# Design review: a nanobody against a Streptomyces acyl carrier protein

The starting design is a 122-residue nanobody (VHH) that sits on an acyl carrier protein from Streptomyces using all three CDRs and part of its framework.

Target sequence: MTNVDMRISDILTGKLDVDPADVTPGASFEDLGLDSLAIVEFTEILQETFEVTFTDDDVSEVDSLADVSTLLRRRGVDV

Starting nanobody: DVQLVESGGGSVQAGGSLRLSCAASGRTDSIDVMAWFRQAPGKEREFVVAINRESGRTSYADSVKGRFTISVDNAKDTVYLQMNSLKPEDTAVYYCAAIIRENRGALFYYYWGLGTQVTVSS

Backbone model:
Amino acid sequence: MTNVDMRISDILTGKLDVDPADVTPGASFEDLGLDSLAIVEFTEILQETFEVTFTDDDVSEVDSLADVSTLLRRRGVDV
Amino acid sequence: DVQLVESGGGSVQAGGSLRLSCAASGRTDSIDVMAWFRQAPGKEREFVVAINRESGRTSYADSVKGRFTISVDNAKDTVYLQMNSLKPEDTAVYYCAAIIRENRGALFYYYWGLGTQVTVSS
Repeated sequence: MTNVDMRISDILTGKLDVDPADVTPGASFEDLGLDSLAIVEFTEILQETFEVTFTDDDVSEVDSLADVSTLLRRRGVDV
Repeated sequence: DVQLVESGGGSVQAGGSLRLSCAASGRTDSIDVMAWFRQAPGKEREFVVAINRESGRTSYADSVKGRFTISVDNAKDTVYLQMNSLKPEDTAVYYCAAIIRENRGALFYYYWGLGTQVTVSS
């Protein structure tokens, strides 16, 4: 697990009460048990934590945790 | 589609209060979350607060906790933001936003209002 992936997992398990066993790269937000408000919370925590601002185009293609990791790396977040 | 119309903005002195409203129309039975964002001049849009309409669960940005309260009237498809103890740094255009049930799983998909100006003078 990369540094970025570990930080994403910590947000999910620590702040959003996601079961660590469900945190896999292919997991959708539905697989993680996140309702629409939790997805809003996750999004805002990601932007604050990694000091990035996502555009509508950035997020339109994000369906899984692997996609989140890819988006962050494209925005210059390195491991 | 969903239309969102904000109202209640204006100018107040620091320490004052304002109450914003956001009335939704269109496919309002599909709205899952209603939220407020704000954007101050020269800054990026920032999250203020959101509410899940079904559960009533809320999430507040740390900068507004204890001062702002969101509520919803589901019969009127309207969300309210009570803003107390206002500070000059609360000056911004406040936007209402909504997440539709069919967009569940999308990371940032929102319908947006046009915004209402809030100005807080010292």

Numbering runs sequentially along each chain and follows no antibody scheme. All structures and binding outcomes here are computed, not measured.

In CDR1, D32 hydrogen-bonds to target S36, while V33 rests against target S36 and L37. In CDR2, R57 forms salt bridges with target D35 and E41, and N52 and S59 hydrogen-bond to those acids respectively. Framework residues reach target V40, E44 and T53. From CDR3, L107 lies among target F29, I39, V59 and V62, with F108 also against V59.

Every mutation is in the nanobody, and each variant is built on and compared with the current lead, the best design so far.

## L107T

L107T, in CDR3, is predicted to weaken binding severely. The leucine lies in a hydrophobic patch formed by target F29, I39, V59 and V62, and with threonine the nanobody has no reliable placement. The shorter side chain probably cannot reach far enough. The starting design remains the lead.

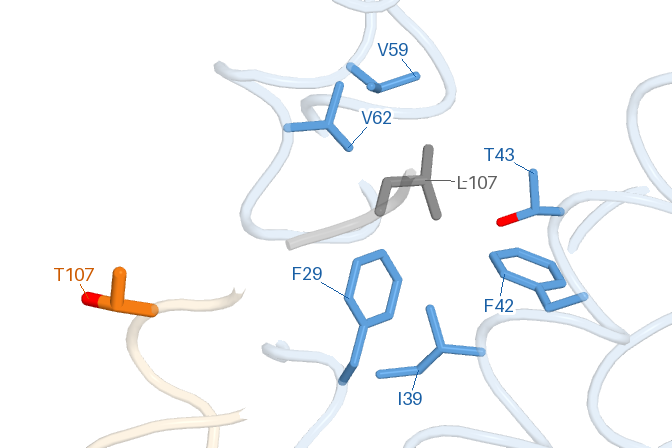
L107T laid onto the earlier pose near target F29, I39, V59 and V62, with the old side chain gray, the new one orange and target residues blue. Throughout, dashed lines are the polar contacts of just the one model drawn; some don't hold up in repeat predictions, and the text doesn't count them.

## Y109R

With Y109R in CDR3, predicted affinity rises. The tyrosine has no consistent target contact, and the arginine only grazes target D56, but the pose shifts. Nanobody F37, S59 and I99 now meet target E44, L37 and V40 respectively, while contacts with target T53, from nanobody F47 to V40 and from F108 to V59 lapse. Positive charge may suit this acidic surface, though the new seating could matter as much. Y109R is carried forward.

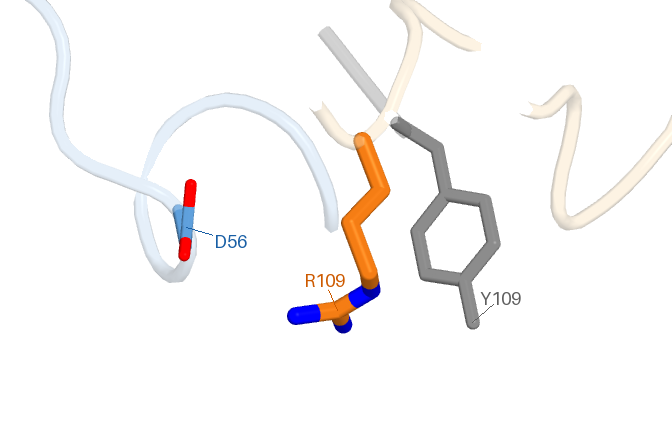
Y109R beside target D56.

## A106G

A106G leaves predicted binding essentially unchanged. The CDR3 alanine brushes target F29, I39, V59, V62 and D63, and glycine stays loosely near F29, V62 and D63. The methyl group appears to contribute little in this setting, and the lead keeps alanine.

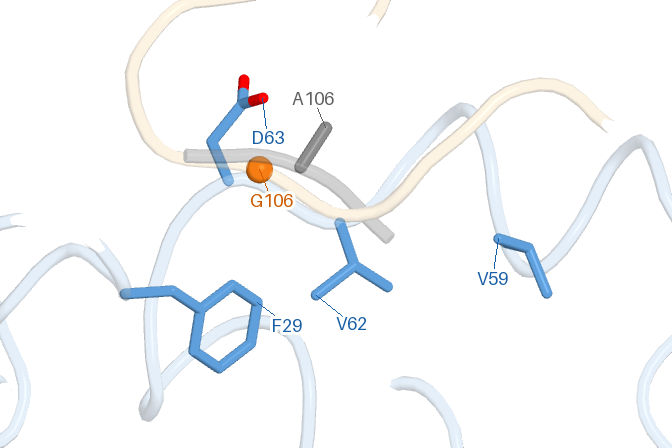
A106G with target F29, V59, V62 and D63.

## V33L

The CDR1 mutation V33L is predicted to impair binding. Leucine touches the same target residues as valine, S36, L37 and V40, but nanobody I99 loses its contact with V40. The extra bulk may crowd a spot that valine already fills, so valine stays.

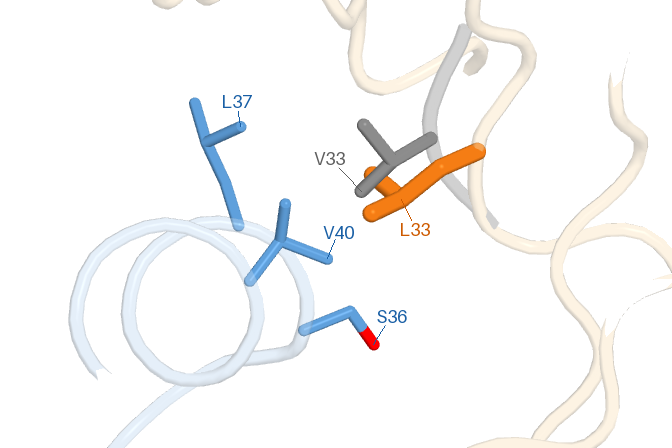
V33L against target S36, L37 and V40.

## N52D

For N52D in CDR2, predicted binding is about the same. The asparagine by now only skims target D35, S36 and L37, and aspartate puts a negative charge close to D35. The expected repulsion carries no clear cost, which the contacts do not explain. The mutation is not kept.

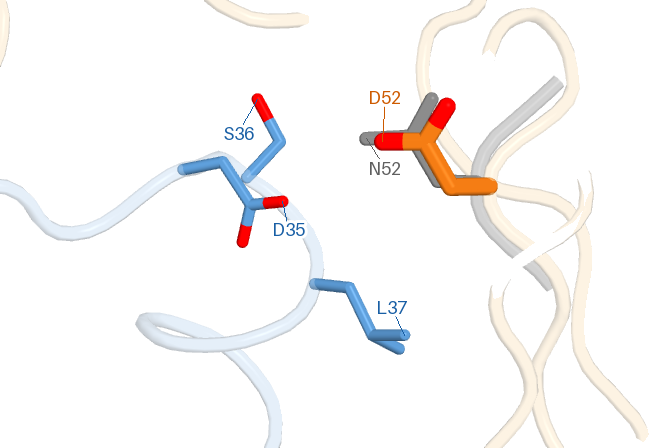
N52D near target D35, S36 and L37.

## N52L and F108L

The variant combining N52L and F108L is predicted to bind more tightly. In CDR2, L52 settles against target L37, a natural hydrophobic partner. In CDR3, L108 keeps the phenylalanine's contact with target I39 and gives up S36. Nanobody R101 gains a hydrogen bond to the backbone of target L34, W112 gains one to target D56, and A106 meets target D63. The benefit cannot be assigned to either leucine alone, and both enter the lead.

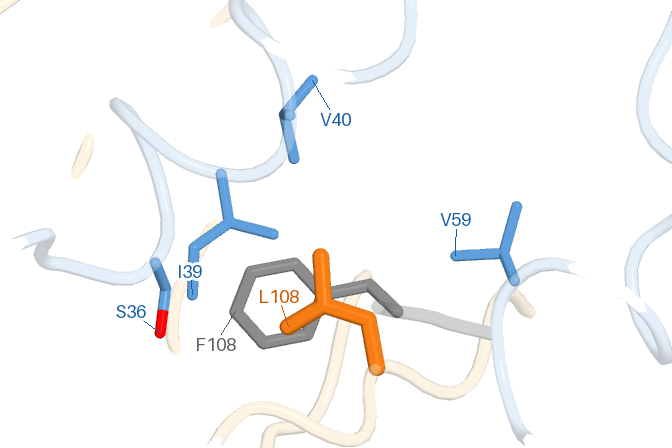
F108L with target S36, I39, V40 and V59.

## L107K

L107K is predicted to strengthen binding. In the current lead, L107 has left its original hydrophobic patch and lies along target S60, E61 and V62. Lysine contacts S60, E61 and D63. It plausibly preserves the leucine's reach while bringing a positive charge toward two acids, although no salt bridge appears. This variant becomes the lead.

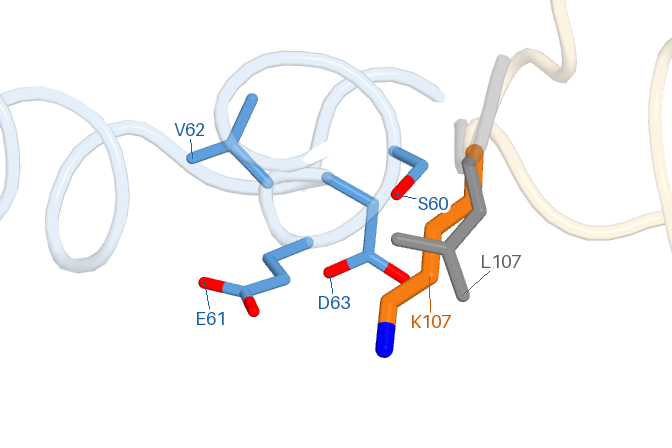
L107K alongside target S60, E61, V62 and D63.

## Y110D

Predicted affinity falls sharply with Y110D. The CDR3 tyrosine rests on target V59, whereas the aspartate variant cannot be placed with confidence. Losing the ring and adding a negative charge near an acidic surface are both likely causes. The lead retains Y110.

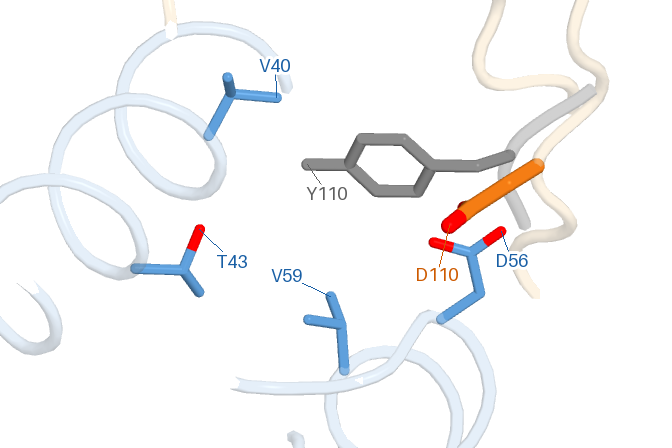
Y110D laid onto the earlier pose, with target V40, T43, D56 and V59.

## R101I and K107A

When R101I and K107A are made together in CDR3, predicted binding is reduced. I101 contacts target S36, replacing the arginine's light touch on L34, D35, S36 and I39. A107 reaches target S60 but neither E61 nor D63. Despite new contacts with target V40 and V59, the hydrogen bond from nanobody D32 to target S36 and the salt bridge from R57 to target E41 disappear. Removing two positive charges may be the problem, and neither mutation is kept.

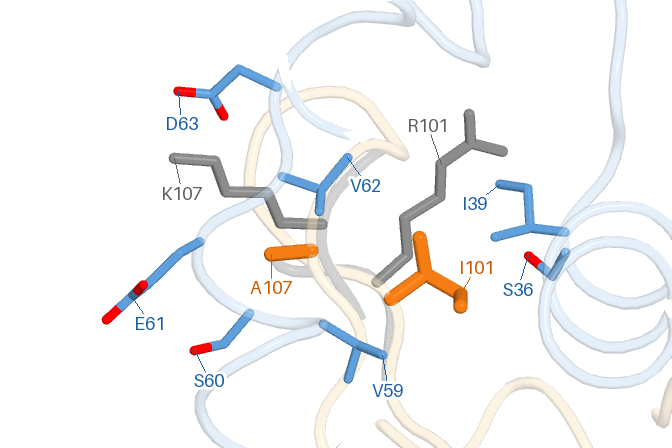
K107A and R101I with target S36, I39, V59, S60, E61, V62 and D63.

## I99P and L108I

The CDR3 pair I99P and L108I is predicted to bind far more weakly. The contacts give little explanation: proline still meets target V40, I108 keeps target I39 while trading S36 for V59, and K107 even gains a salt bridge with target D63. Nanobody D32 does fit less closely against target S36. Proline or the beta-branched isoleucine may strain the loop. The lead is unchanged.

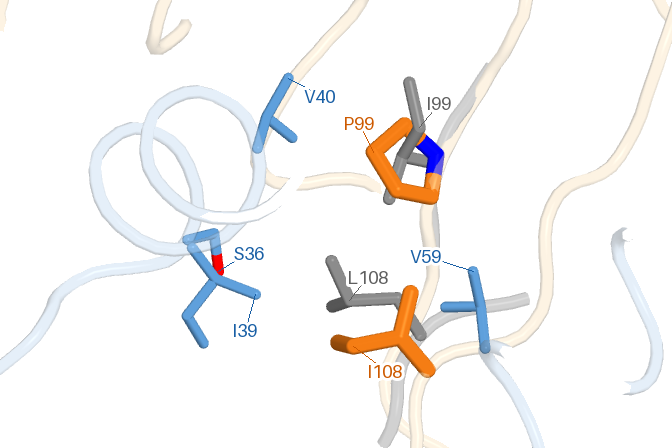
L108I and I99P with target S36, I39, V40 and V59.

## K107L and Y110F

Combining K107L with Y110F is predicted to weaken binding. L107 lies against target E61 and D63 with no charge to offer them, and loses S60. F110 keeps target V59 and adds D56. Nanobody F47 replaces I99 against target V40, and F37 leaves target E44. The result agrees with the earlier advantage of lysine over leucine, though the missing tyrosine hydroxyl may also count. Both mutations are set aside.

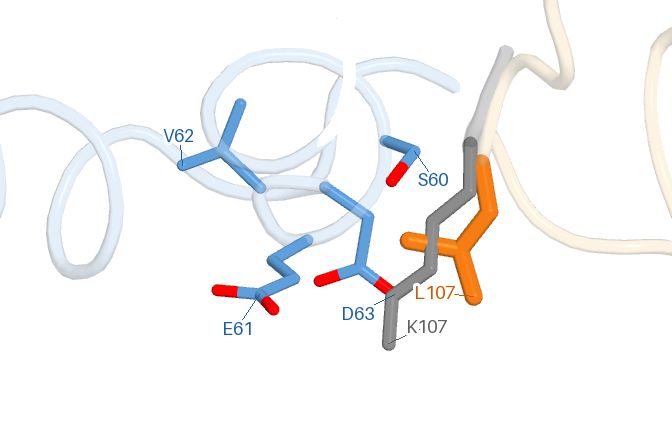
K107L beside target S60, E61, V62 and D63.

## S59M and R101H

With S59M in CDR2 and R101H in CDR3, predicted affinity falls steeply, and no dependable pose emerges. Methionine cannot reproduce the serine's hydrogen bond to target E41, and histidine largely gives up the arginine's charge near target D35. Either loss could be responsible, and the lead takes neither mutation.

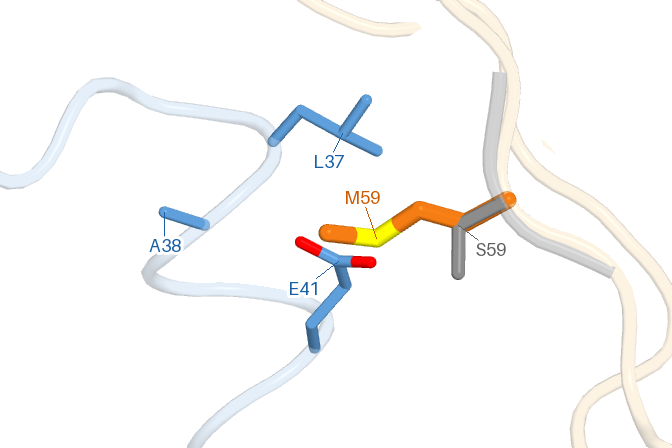
S59M laid onto the earlier pose, with target L37, A38 and E41.

## A106G with L52, K107 and L108

A106G is tried again on the current lead, and here predicted binding is improved. Alanine now presses against target F29, while glycine only brushes F29, I39, V62 and D63. Since the same mutation was neutral earlier, its value seems to depend on its neighbours, and glycine may let the altered loop settle more comfortably. It is carried forward.

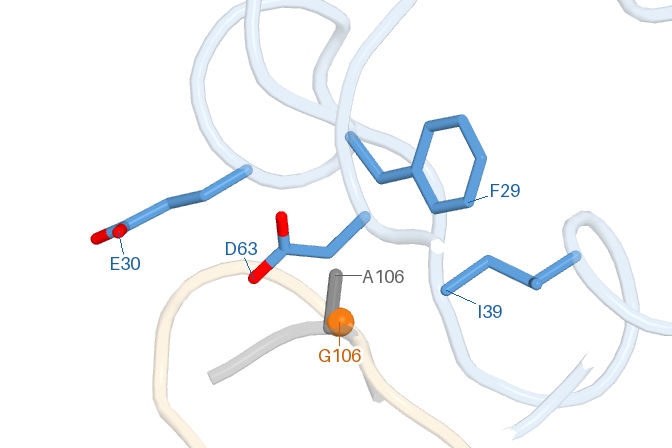
A106G with target F29, E30, I39 and D63.

## E102I and K107R

Together, the CDR3 mutations E102I and K107R are predicted to improve binding. R107 keeps the lysine's contacts with target S60, E61 and D63 and adds a salt bridge to D63. I102 just reaches target S60, replacing a glutamate that had no stable contact. Nanobody L52 also meets target D35, and R104 meets target E30. Both the new bridge and the removal of an acid could help, and the pair joins the lead.

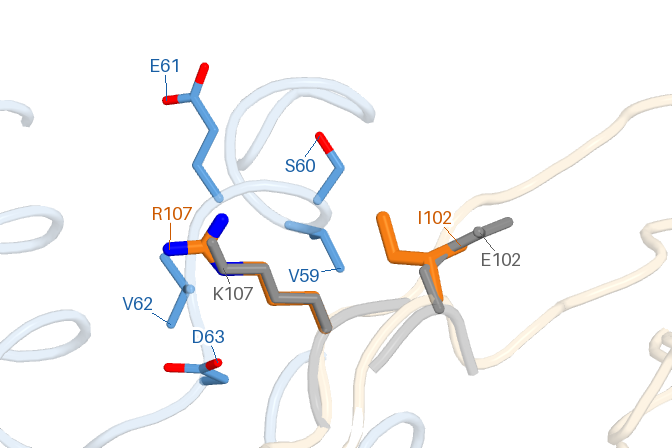
K107R and E102I with target V59, S60, E61, V62 and D63.

## G105F and R107N

Predicted affinity falls for the CDR3 variant carrying G105F and R107N. F105 preserves the glycine's backbone hydrogen bonds with target F29 and E30 and adds contacts with S28 and D63. N107 hydrogen-bonds to target D63 and the backbone of S60 and V62, but the salt bridge is gone, as is nanobody N103's hydrogen bond to D63. Neutral bonds may not make up for the charge, or the ring may disturb the loop. Neither is adopted.

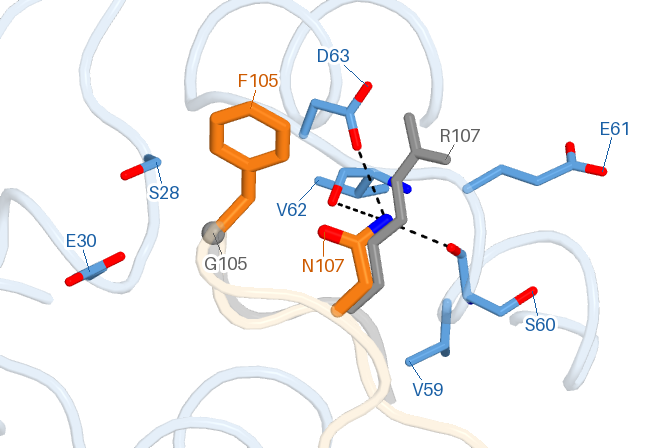
R107N and G105F with target S28, E30, V59, S60, E61, V62 and D63.

## R104Y

Predicted binding is effectively unchanged by R104Y in CDR3. Tyrosine stays against target E30, with a hydrogen bond in place of the arginine's salt bridge. Nanobody R101 now bridges to E30 and framework R45 to target D56, which may compensate. The lead keeps R104.

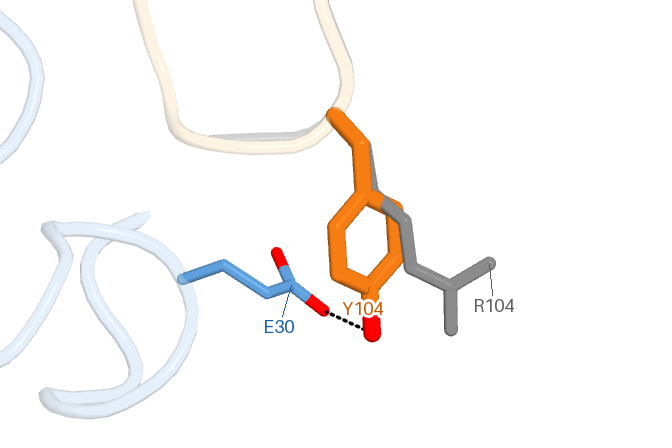
R104Y beside target E30.

## R101W

R101W is predicted to impair binding. Tryptophan lies across target D35, S36 and I39 but lacks the arginine's hydrogen bond to the backbone of target L34. Other contacts reshuffle, with nanobody L52, N103 and R104 losing interactions with target D35, D63 and E30 respectively. Added surface seems a poor substitute for a charged hydrogen-bond donor here, and R101 stays.

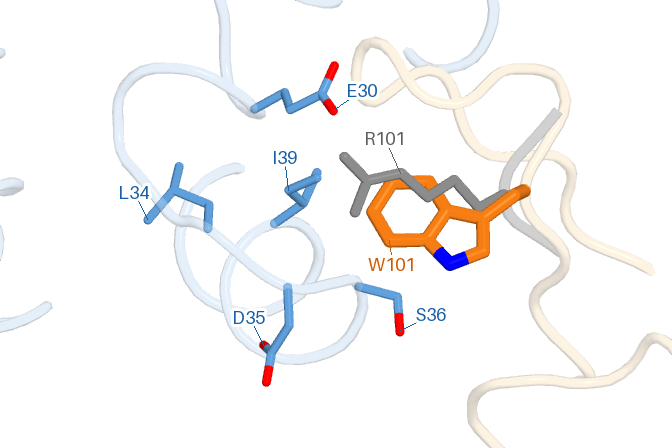
R101W with target E30, L34, D35, S36 and I39.

## The final design

The best design is the lead established by E102I and K107R. Relative to the start it carries N52L, E102I, A106G, L107R, F108L and Y109R. It is predicted to bind far more tightly than the starting nanobody, and its interface is modelled with confidence.

Final nanobody: DVQLVESGGGSVQAGGSLRLSCAASGRTDSIDVMAWFRQAPGKEREFVVAILRESGRTSYADSVKGRFTISVDNAKDTVYLQMNSLKPEDTAVYYCAAIIRINRGGRLRYYWGLGTQVTVSS

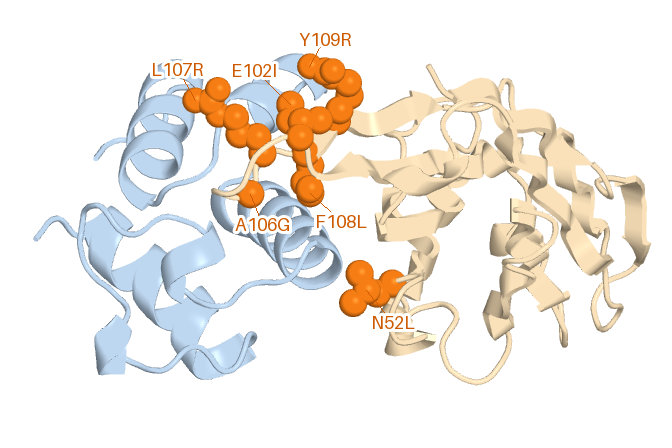
The final complex, with the target pale blue, the nanobody pale orange and side chains that differ from the start as orange spheres.

## What this target wants

The predictions favor positive and polar groups facing the target's acids. Nanobody R57 pairs with target D35 and E41, R104 with E30, and R107 with D63. Position 107 does best with a long, positive side chain, while 104 also accepts tyrosine. Arginine is favored at 109, and at 101, where every variant replacing it fares worse, though only tryptophan is tested alone. Hydrogen bonds from nanobody D32, S59, N103 and W112 reach target S36, E41, D63 and D56 respectively.

The target's hydrophobic residues are met by mostly modest side chains: nanobody V33 and L52 on target L37, I99 on V40 and L108 on I39, with the larger Y110 on V59. Framework F37 and F47 rest against target E44. G105 bonds to the backbone of target F29 and E30, and glycine is favored at 106 in the final loop.

The predictions argue against aspartate at 110, leucine at 33, tryptophan at 101 and short, neutral residues at 107. I99P with L108I and S59M with R101H are also combinations to avoid, although the blame within each pair is unresolved.